User: What chemical problem does this site on the MaoC family dehydratase from Alphaproteobacteria pose for a 64-residue minibinder?

Target: MELRSDVPKIWNYAAFEEGQDLGTSMLSIDDAKLRLWAAIFDRPYCAAKRQPSNSLLISVMMEAYLFVAQPRPPGNIHAGQKLHLSGRAPRMDEALIVTTRVTKKEERKGRKWLTFESRIVSGGDALLTGEILTIWAE

Starting binder: MSGPVDAEVDFPESDRDAESRDVPVYYSLRAQAALRAGGDPERRRELDEELDRAFRRYLARRRR

Folding the sequences together gives this model.
Amino acid sequence: MELRSDVPKIWNYAAFEEGQDLGTSMLSIDDAKLRLWAAIFDRPYCAAKRQPSNSLLISVMMEAYLFVAQPRPPGNIHAGQKLHLSGRAPRMDEALIVTTRVTKKEERKGRKWLTFESRIVSGGDALLTGEILTIWAE
Amino acid sequence: MSGPVDAEVDFPESDRDAESRDVPVYYSLRAQAALRAGGDPERRRELDEELDRAFRRYLARRRR
């Protein structure tokens, strides 16, 4: 038995629809992410001081955004982001539910604009809502 | 540190086509610079440069 799939072979501009729900991911801020952040800033990782920063929520948002709608054509441009952080601090290893959808699809001056929205929620608490502004290559 | 925060982050067109697990890191650093700058464009530029150097050092170490 085969289930009908609505997923395109490649997510080019034409494949997206305004308002489309692209999916939900369950992610977390774990030791690996903290070790990565420590390595980026050339600092030793300290297991006793595991306090995630808001920048790690943005990393979670981007990870979830890149996990959905794959594969994508090459050449897309990440033009910007609009971020709203509620001020609720993320905690280590909590389940972060990230939902991504298309909020705007507009062709302007020969450029193919797509705006995505990712929302991070944990235990009913909204932590971050991000708009991701892109220009699609094809 | 607590309370709602809004930020708007623009990325240069030269920051395209990153298709690696490093993409979330790169854009997170850029967004962090915007949040820390608090709307001051001179401070934003300084933080962008600092974080870009940190990211480039990280990439250089990873290739070993």

Model: A binder must satisfy the backbone hydrogen bonds of an exposed strand while covering neighbouring helices that mix greasy and polar side chains. This one brings a strand and two helices. All structures and binding effects here are computed estimates that only experiments could confirm. Each trial mutates the best design so far, the parent.

User: Binder Val5 pairs its backbone with target Leu85. Does V5L push predicted affinity up or down?

Model: Neither direction, it seems, so the parent stays. Leucine keeps the same hydrogen bond, which probably depends little on this side chain.

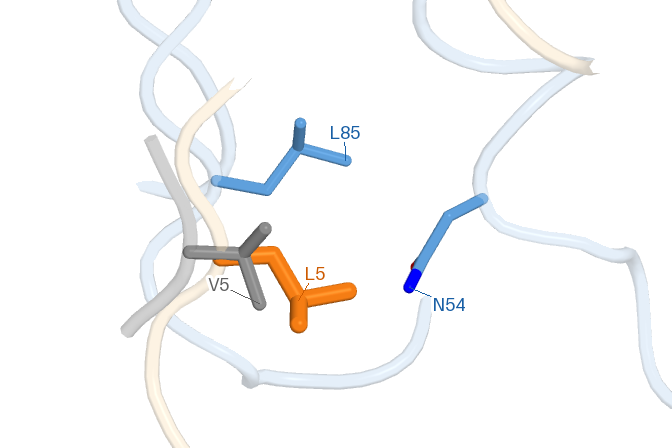
V5L beside target Asn54 and Leu85, with the old side chain gray, the new one orange and target residues blue. The close-ups each come from a single predicted structure, whose polar contacts are dashed; only those that persist from model to model count as bonds in the text.

User: Binder Ala7 pairs with target Leu83, and Leu29 in the first helix rests on target Phe41. What do A7G and L29N do to the modelled strength of the complex?

Model: They weaken it, leaving no reliable pose. Glycine may loosen the strand, or asparagine may suit the aromatic patch poorly.

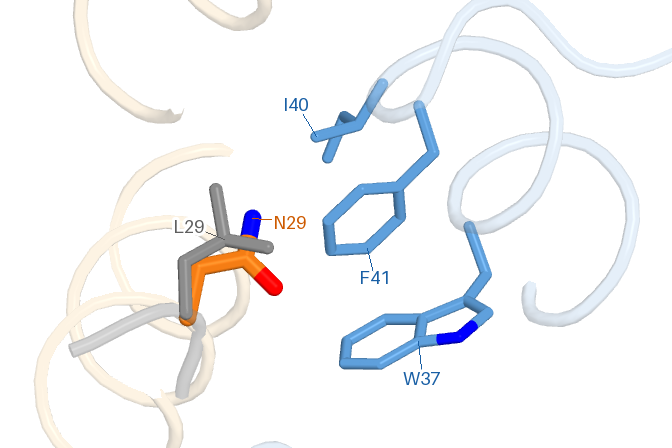
L29N near target Trp37, Ile40 and Phe41.

User: Beside Ala7, binder Asp6 hydrogen-bonds to target His84, while Tyr58 in the second helix covers target Leu36 and Ile40. Hypothetically, would D6E, A7E and Y58F make binding worse or better?

Model: Worse, by prediction, with the placement uncertain. A charge beside target Leu83 could be costly, but any of the three may contribute.

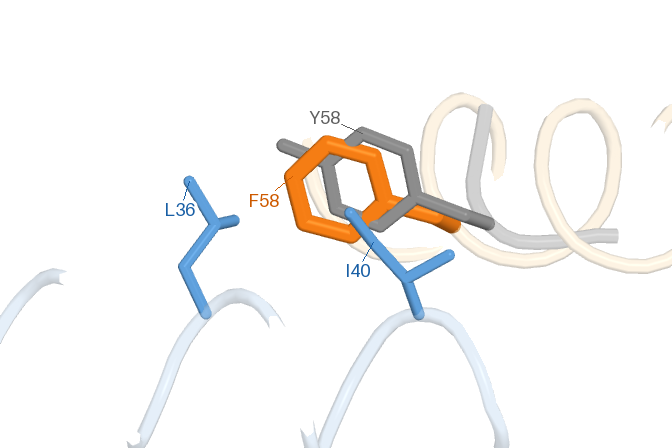
Y58F with target Leu36 and Ile40.

User: Binder Val9 pairs with target Gln81. Tell me whether V9R, with D6N at the contact to target His84, gains or loses predicted affinity.

Model: It loses affinity, and no clear binding mode emerges. Replacing a strand-favoring valine with a long, charged arginine might disturb the pairing, though D6N could matter too.

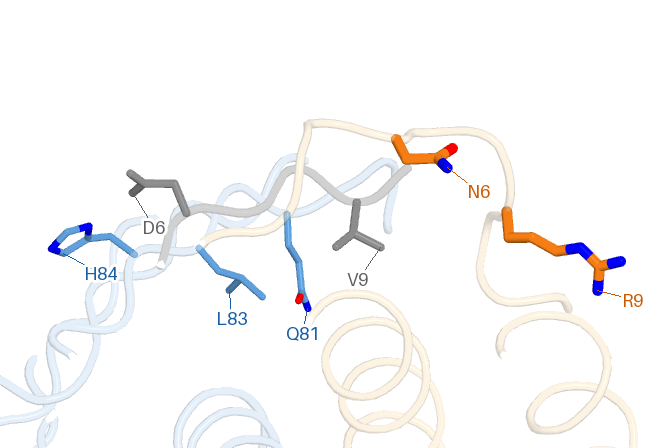
V9R and D6N laid onto the parent's pose, with target Gln81, Leu83 and His84.

User: In the binder's loop, Asp10 grazes target Ala79 and Gly80, and Phe11 lies along target His78 to Gln81, bonding to Ala79's backbone. Do D10E and F11Y, with Y58K over target Leu36 and Ile40, move computed affinity up or down?

Model: Down, without a dependable structure. Lysine may cover that greasy pair poorly, or the larger ring at position 11 may not fit.

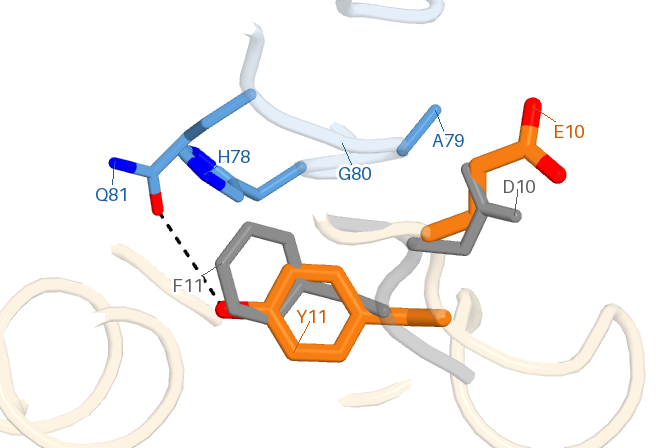
F11Y and D10E beside target His78, Ala79, Gly80 and Gln81.

User: Binder Ala7 pairs with target Leu83, loop residue Arg16 skims target Asn76, and binder Glu19 has no steady partner. What do A7S, R16K and E19T do to the complex?

Model: They are predicted to weaken it, and the pose is unresolved. Serine may be too polar beside target Leu83, but its effect isn't isolated.

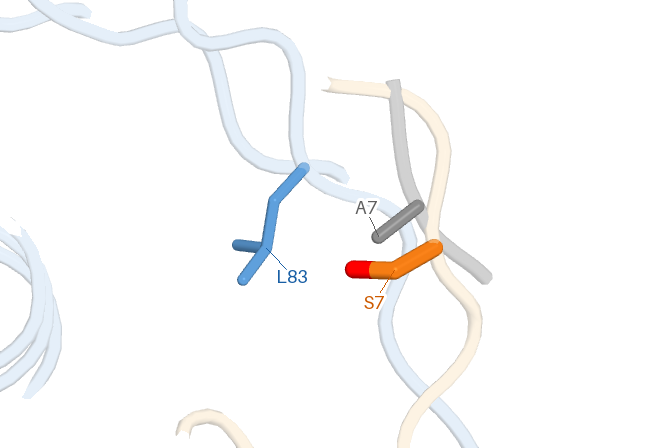
A7S next to target Leu83.

User: Gln32, in the binder's first helix, sits against target Ser55. Would Q32P make binding worse or better?

Model: Worse in the model, with no settled pose. Proline lacks the backbone NH a helix needs, so it probably distorts this part of the binding face.

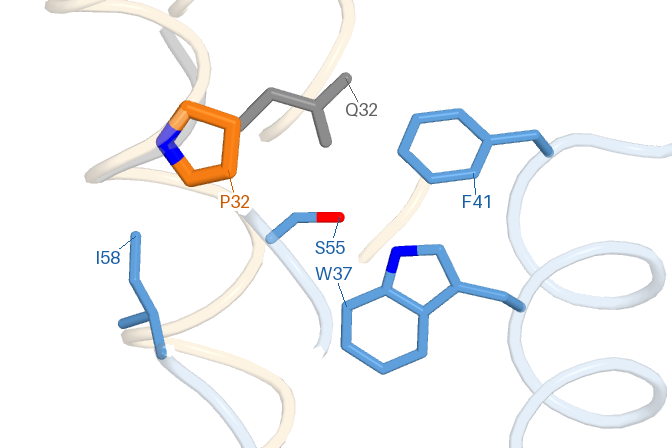
Q32P among target Trp37, Phe41, Ser55 and Ile58.

User: A turn along, binder Leu35 touches target Leu85. Tell me whether the L35D variant gains or loses affinity.

Model: It loses predicted affinity and cannot be placed reliably. The likely cost is stripping water from a carboxylate where two leucines otherwise meet.

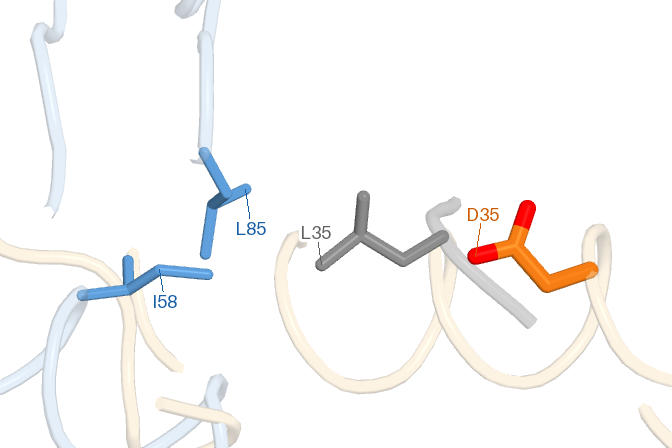
L35D laid onto the parent's pose, with target Ile58 and Leu85.

User: Asp17 in the binder's loop only brushes target Asn76. Does D17N push affinity up or down?

Model: Up, by prediction, making this the parent. Asn17 lightly touches target Asn76, Ile77 and His78, and binder Gln32 gains a hydrogen bond to target Ser55. Removing the charge may help the loop settle, though such faint contacts hardly explain the gain.

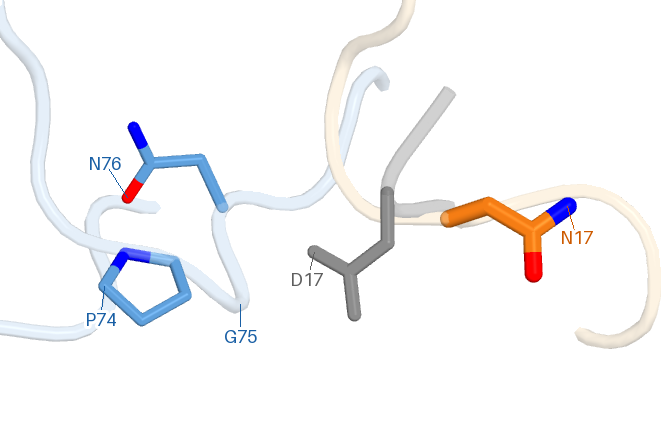
D17N near target Pro74, Gly75 and Asn76.

User: Ser20, in the binder's first helix, grazes target Leu66. What does S20L do to the complex alongside L29N, which replaces the leucine on target Phe41?

Model: The pair weakens the modelled complex and leaves its geometry uncertain. Both variants carrying L29N fare worse, suggesting that position needs a hydrophobic side chain, although neither tests it alone.

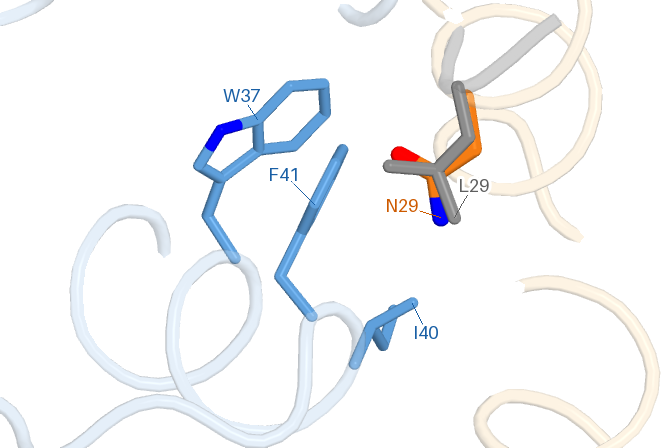
L29N facing target Trp37, Ile40 and Phe41.

User: Binder Phe11 spans target His78 to Gln81. Hypothetically, would F11T make binding worse or better?

Model: Neither better nor worse in the prediction, so the parent stays. Threonine keeps the backbone bond and packing with target Ala79. Binder Glu19 reaches target Asn76 and binder Tyr27 bonds to target His78's backbone, while binder Ser28 leaves target Ile58. The ring seems dispensable, perhaps because other contacts compensate.

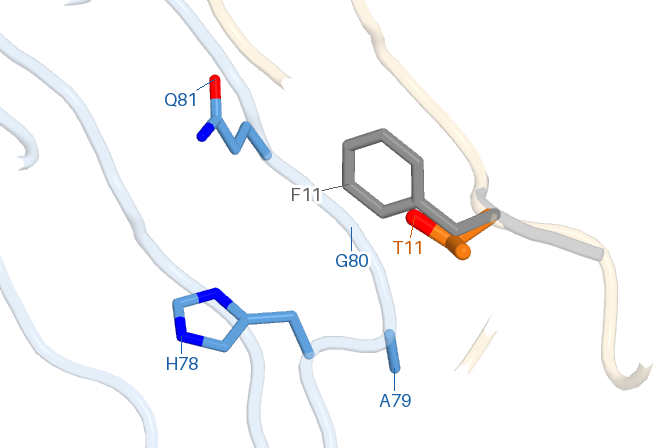
F11T along target His78 to Gln81.

User: Binder Gly3 skims target Leu85 to Gly87. Tell me whether affinity is gained or lost when G3A joins F11W, on the target strand, and S20V, near target Leu66.

Model: Predicted affinity is lost, with no trustworthy pose. Tryptophan, like tyrosine, may be too bulky at position 11, but the accompanying mutations cloud that reading.

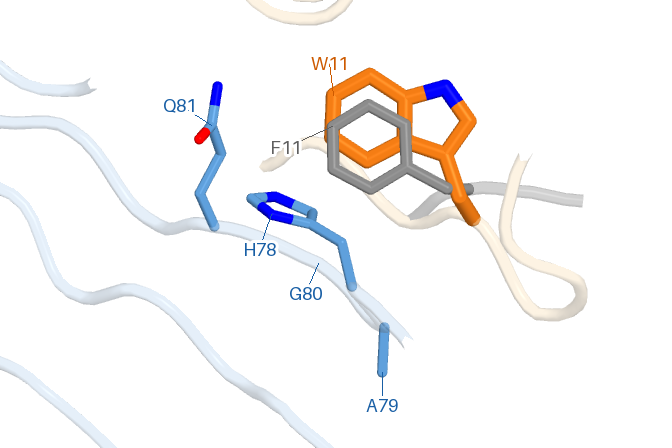
F11W beside target His78 to Gln81.

User: With binder Ala7 paired to target Leu83 and binder Ser20 just reaching target Leu66, do A7V and S20E push affinity up or down?

Model: Up, as computed, and both enter the parent. Val7 keeps the backbone pairing, while Glu20 lies against target Leu66 and hydrogen-bonds to target Gln70. Binder Leu29 gains target Trp37, and binder Tyr27 loses target Met62. Valine's preference for strands and glutamate's longer reach could each help.

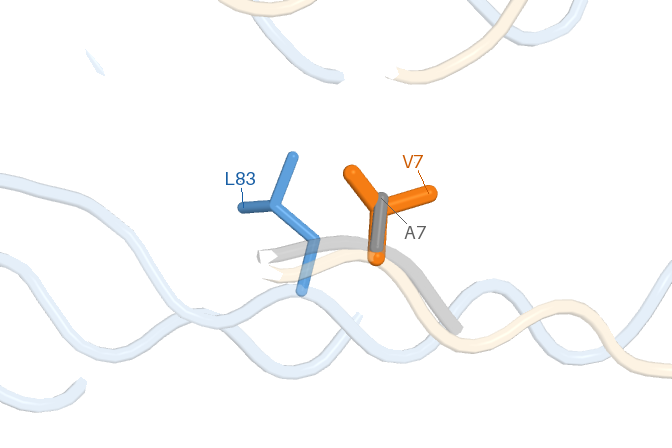
A7V next to target Leu83.

User: Binder Val9 pairs and packs with target Gln81. Binder Ser28 touches target Trp37, Ile58 and Ser59, bonding to Ser59's backbone, and binder Gln32 bonds to target Ser55. What do V9I, S28A and Q32E do to the complex?

Model: They strengthen it greatly in the prediction, and all three carry forward. Ile9 keeps the pairing, and Ala28 nestles against target Trp37 and Ser59. Glu32 packs against target Trp37 and Ser55 and hydrogen-bonds to both Ser53 and Ser55. Binder Pro24 and Val25 add packing, although binder Glu20 loses its hold on target Leu66 and Gln70.

A carboxylate plausibly suits the paired serines, and alanine may steady the helix while burying more easily than serine. No single mutation can take the credit.

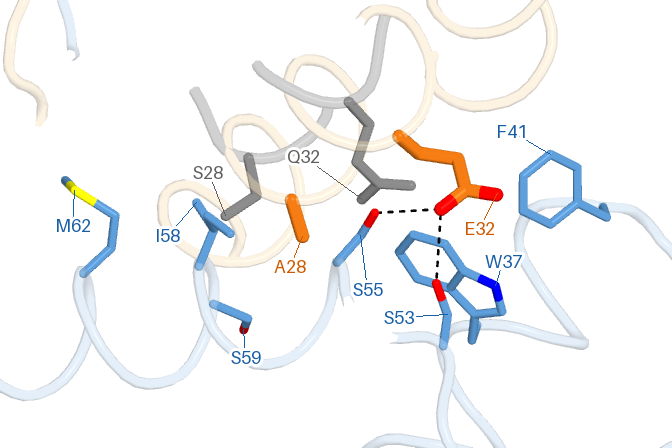
S28A and Q32E with target Trp37, Ser53, Ser55, Ser59 and their neighbours.

User: In the binder's loop, Asp10 brushes target Ala79 and Gly80, Phe11 still packs and bonds along that strand, and Ala18 has no steady contact. Would D10R, F11P and A18V make binding worse or better?

Model: Better, by prediction, giving a new parent. Pro11 rests on target Ala79 without the backbone bond, Arg10 only grazes that residue, and Val18 finds no lasting partner. Binder Glu20 now meets target Leu66 and His78 and forms a salt bridge with target Arg72, while binder Pro4 and Val25 lose some packing. A stiffer loop may position the helix better, though the three effects aren't separable.

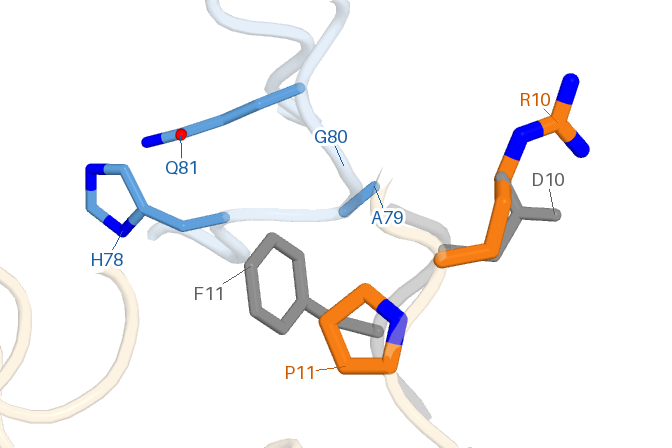
F11P and D10R beside target His78 to Gln81.

User: Binder Ser2 skims target Gly87, binder Pro4 skims target His84 to Gly87, and Val23 in the first helix rests on target His78. Tell me whether the S2I, P4V and V23T variant gains or loses affinity.

Model: It loses a great deal of predicted affinity, and the pose shifts. Val4 settles on target His84, while Ile2 and Thr23 merely brush target Leu85 and Leu66, respectively. The strand slips by two residues: binder Val5 now pairs with target Leu83 and binder Val7 with target Gln81, and binder Asp6 loses its bond to target His84. A more strand-like tail may encourage the slip, and lost helix packing may add to the cost.

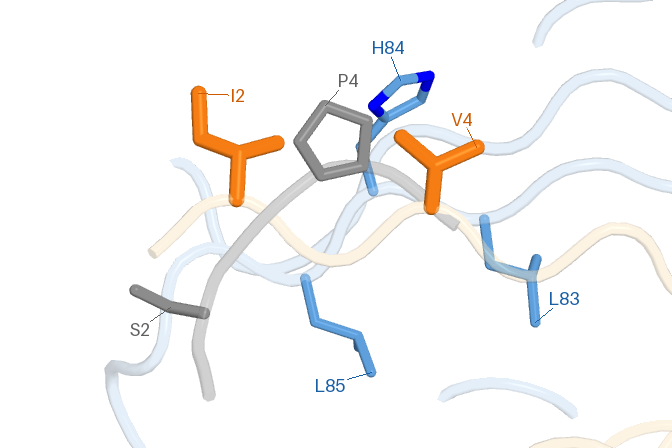
P4V and S2I with target Leu83, His84 and Leu85, the parent laid onto the new pose.

User: Which design comes out best, and what does this target want?

Model: The best carries A7V, V9I, D10R, F11P, D17N, A18V, S20E, S28A and Q32E, and is predicted to bind far better than the start.

Its sequence: MSGPVDVEIRPPESDRNVEERDVPVYYALRAEAALRAGGDPERRRELDEELDRAFRRYLARRRR

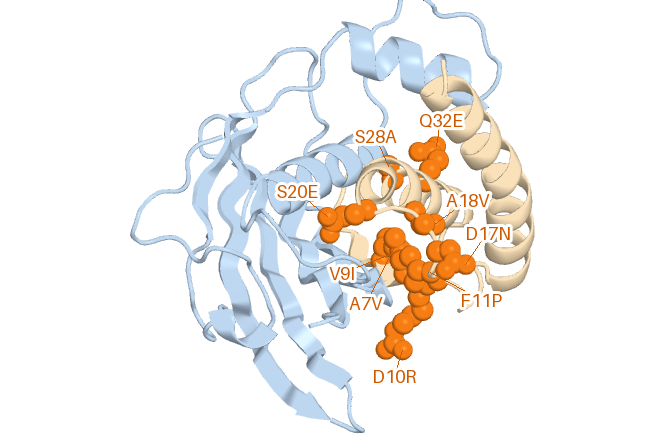
The final complex, with the target pale blue, the binder pale orange and side chains that differ from the start as orange spheres.

The predictions favor a binder strand whose positions 5, 7 and 9 pair with target Leu85, Leu83 and Gln81, using branched hydrophobic residues. In the loop, they favor asparagine over aspartate at 17 and accept a compact residue at 11.

Along the first helix, they favor glutamate at 20 near target Arg72, a small alanine at 28, and glutamate at 32 facing target Ser53 and Ser55. Leucine at 29 covers target Trp37, Ile40 and Phe41, and leucine at 35 meets target Leu85. The second helix completes the hydrophobic cover with Leu51 and Tyr58.

They disfavor proline at 32 and aspartate at 35, each tested alone. On the weaker evidence of combined mutations, they also disfavor glycine or polar residues at 7, asparagine at 29, larger rings at 11, greasy residues at 20, and tail changes that may shift the strand's register.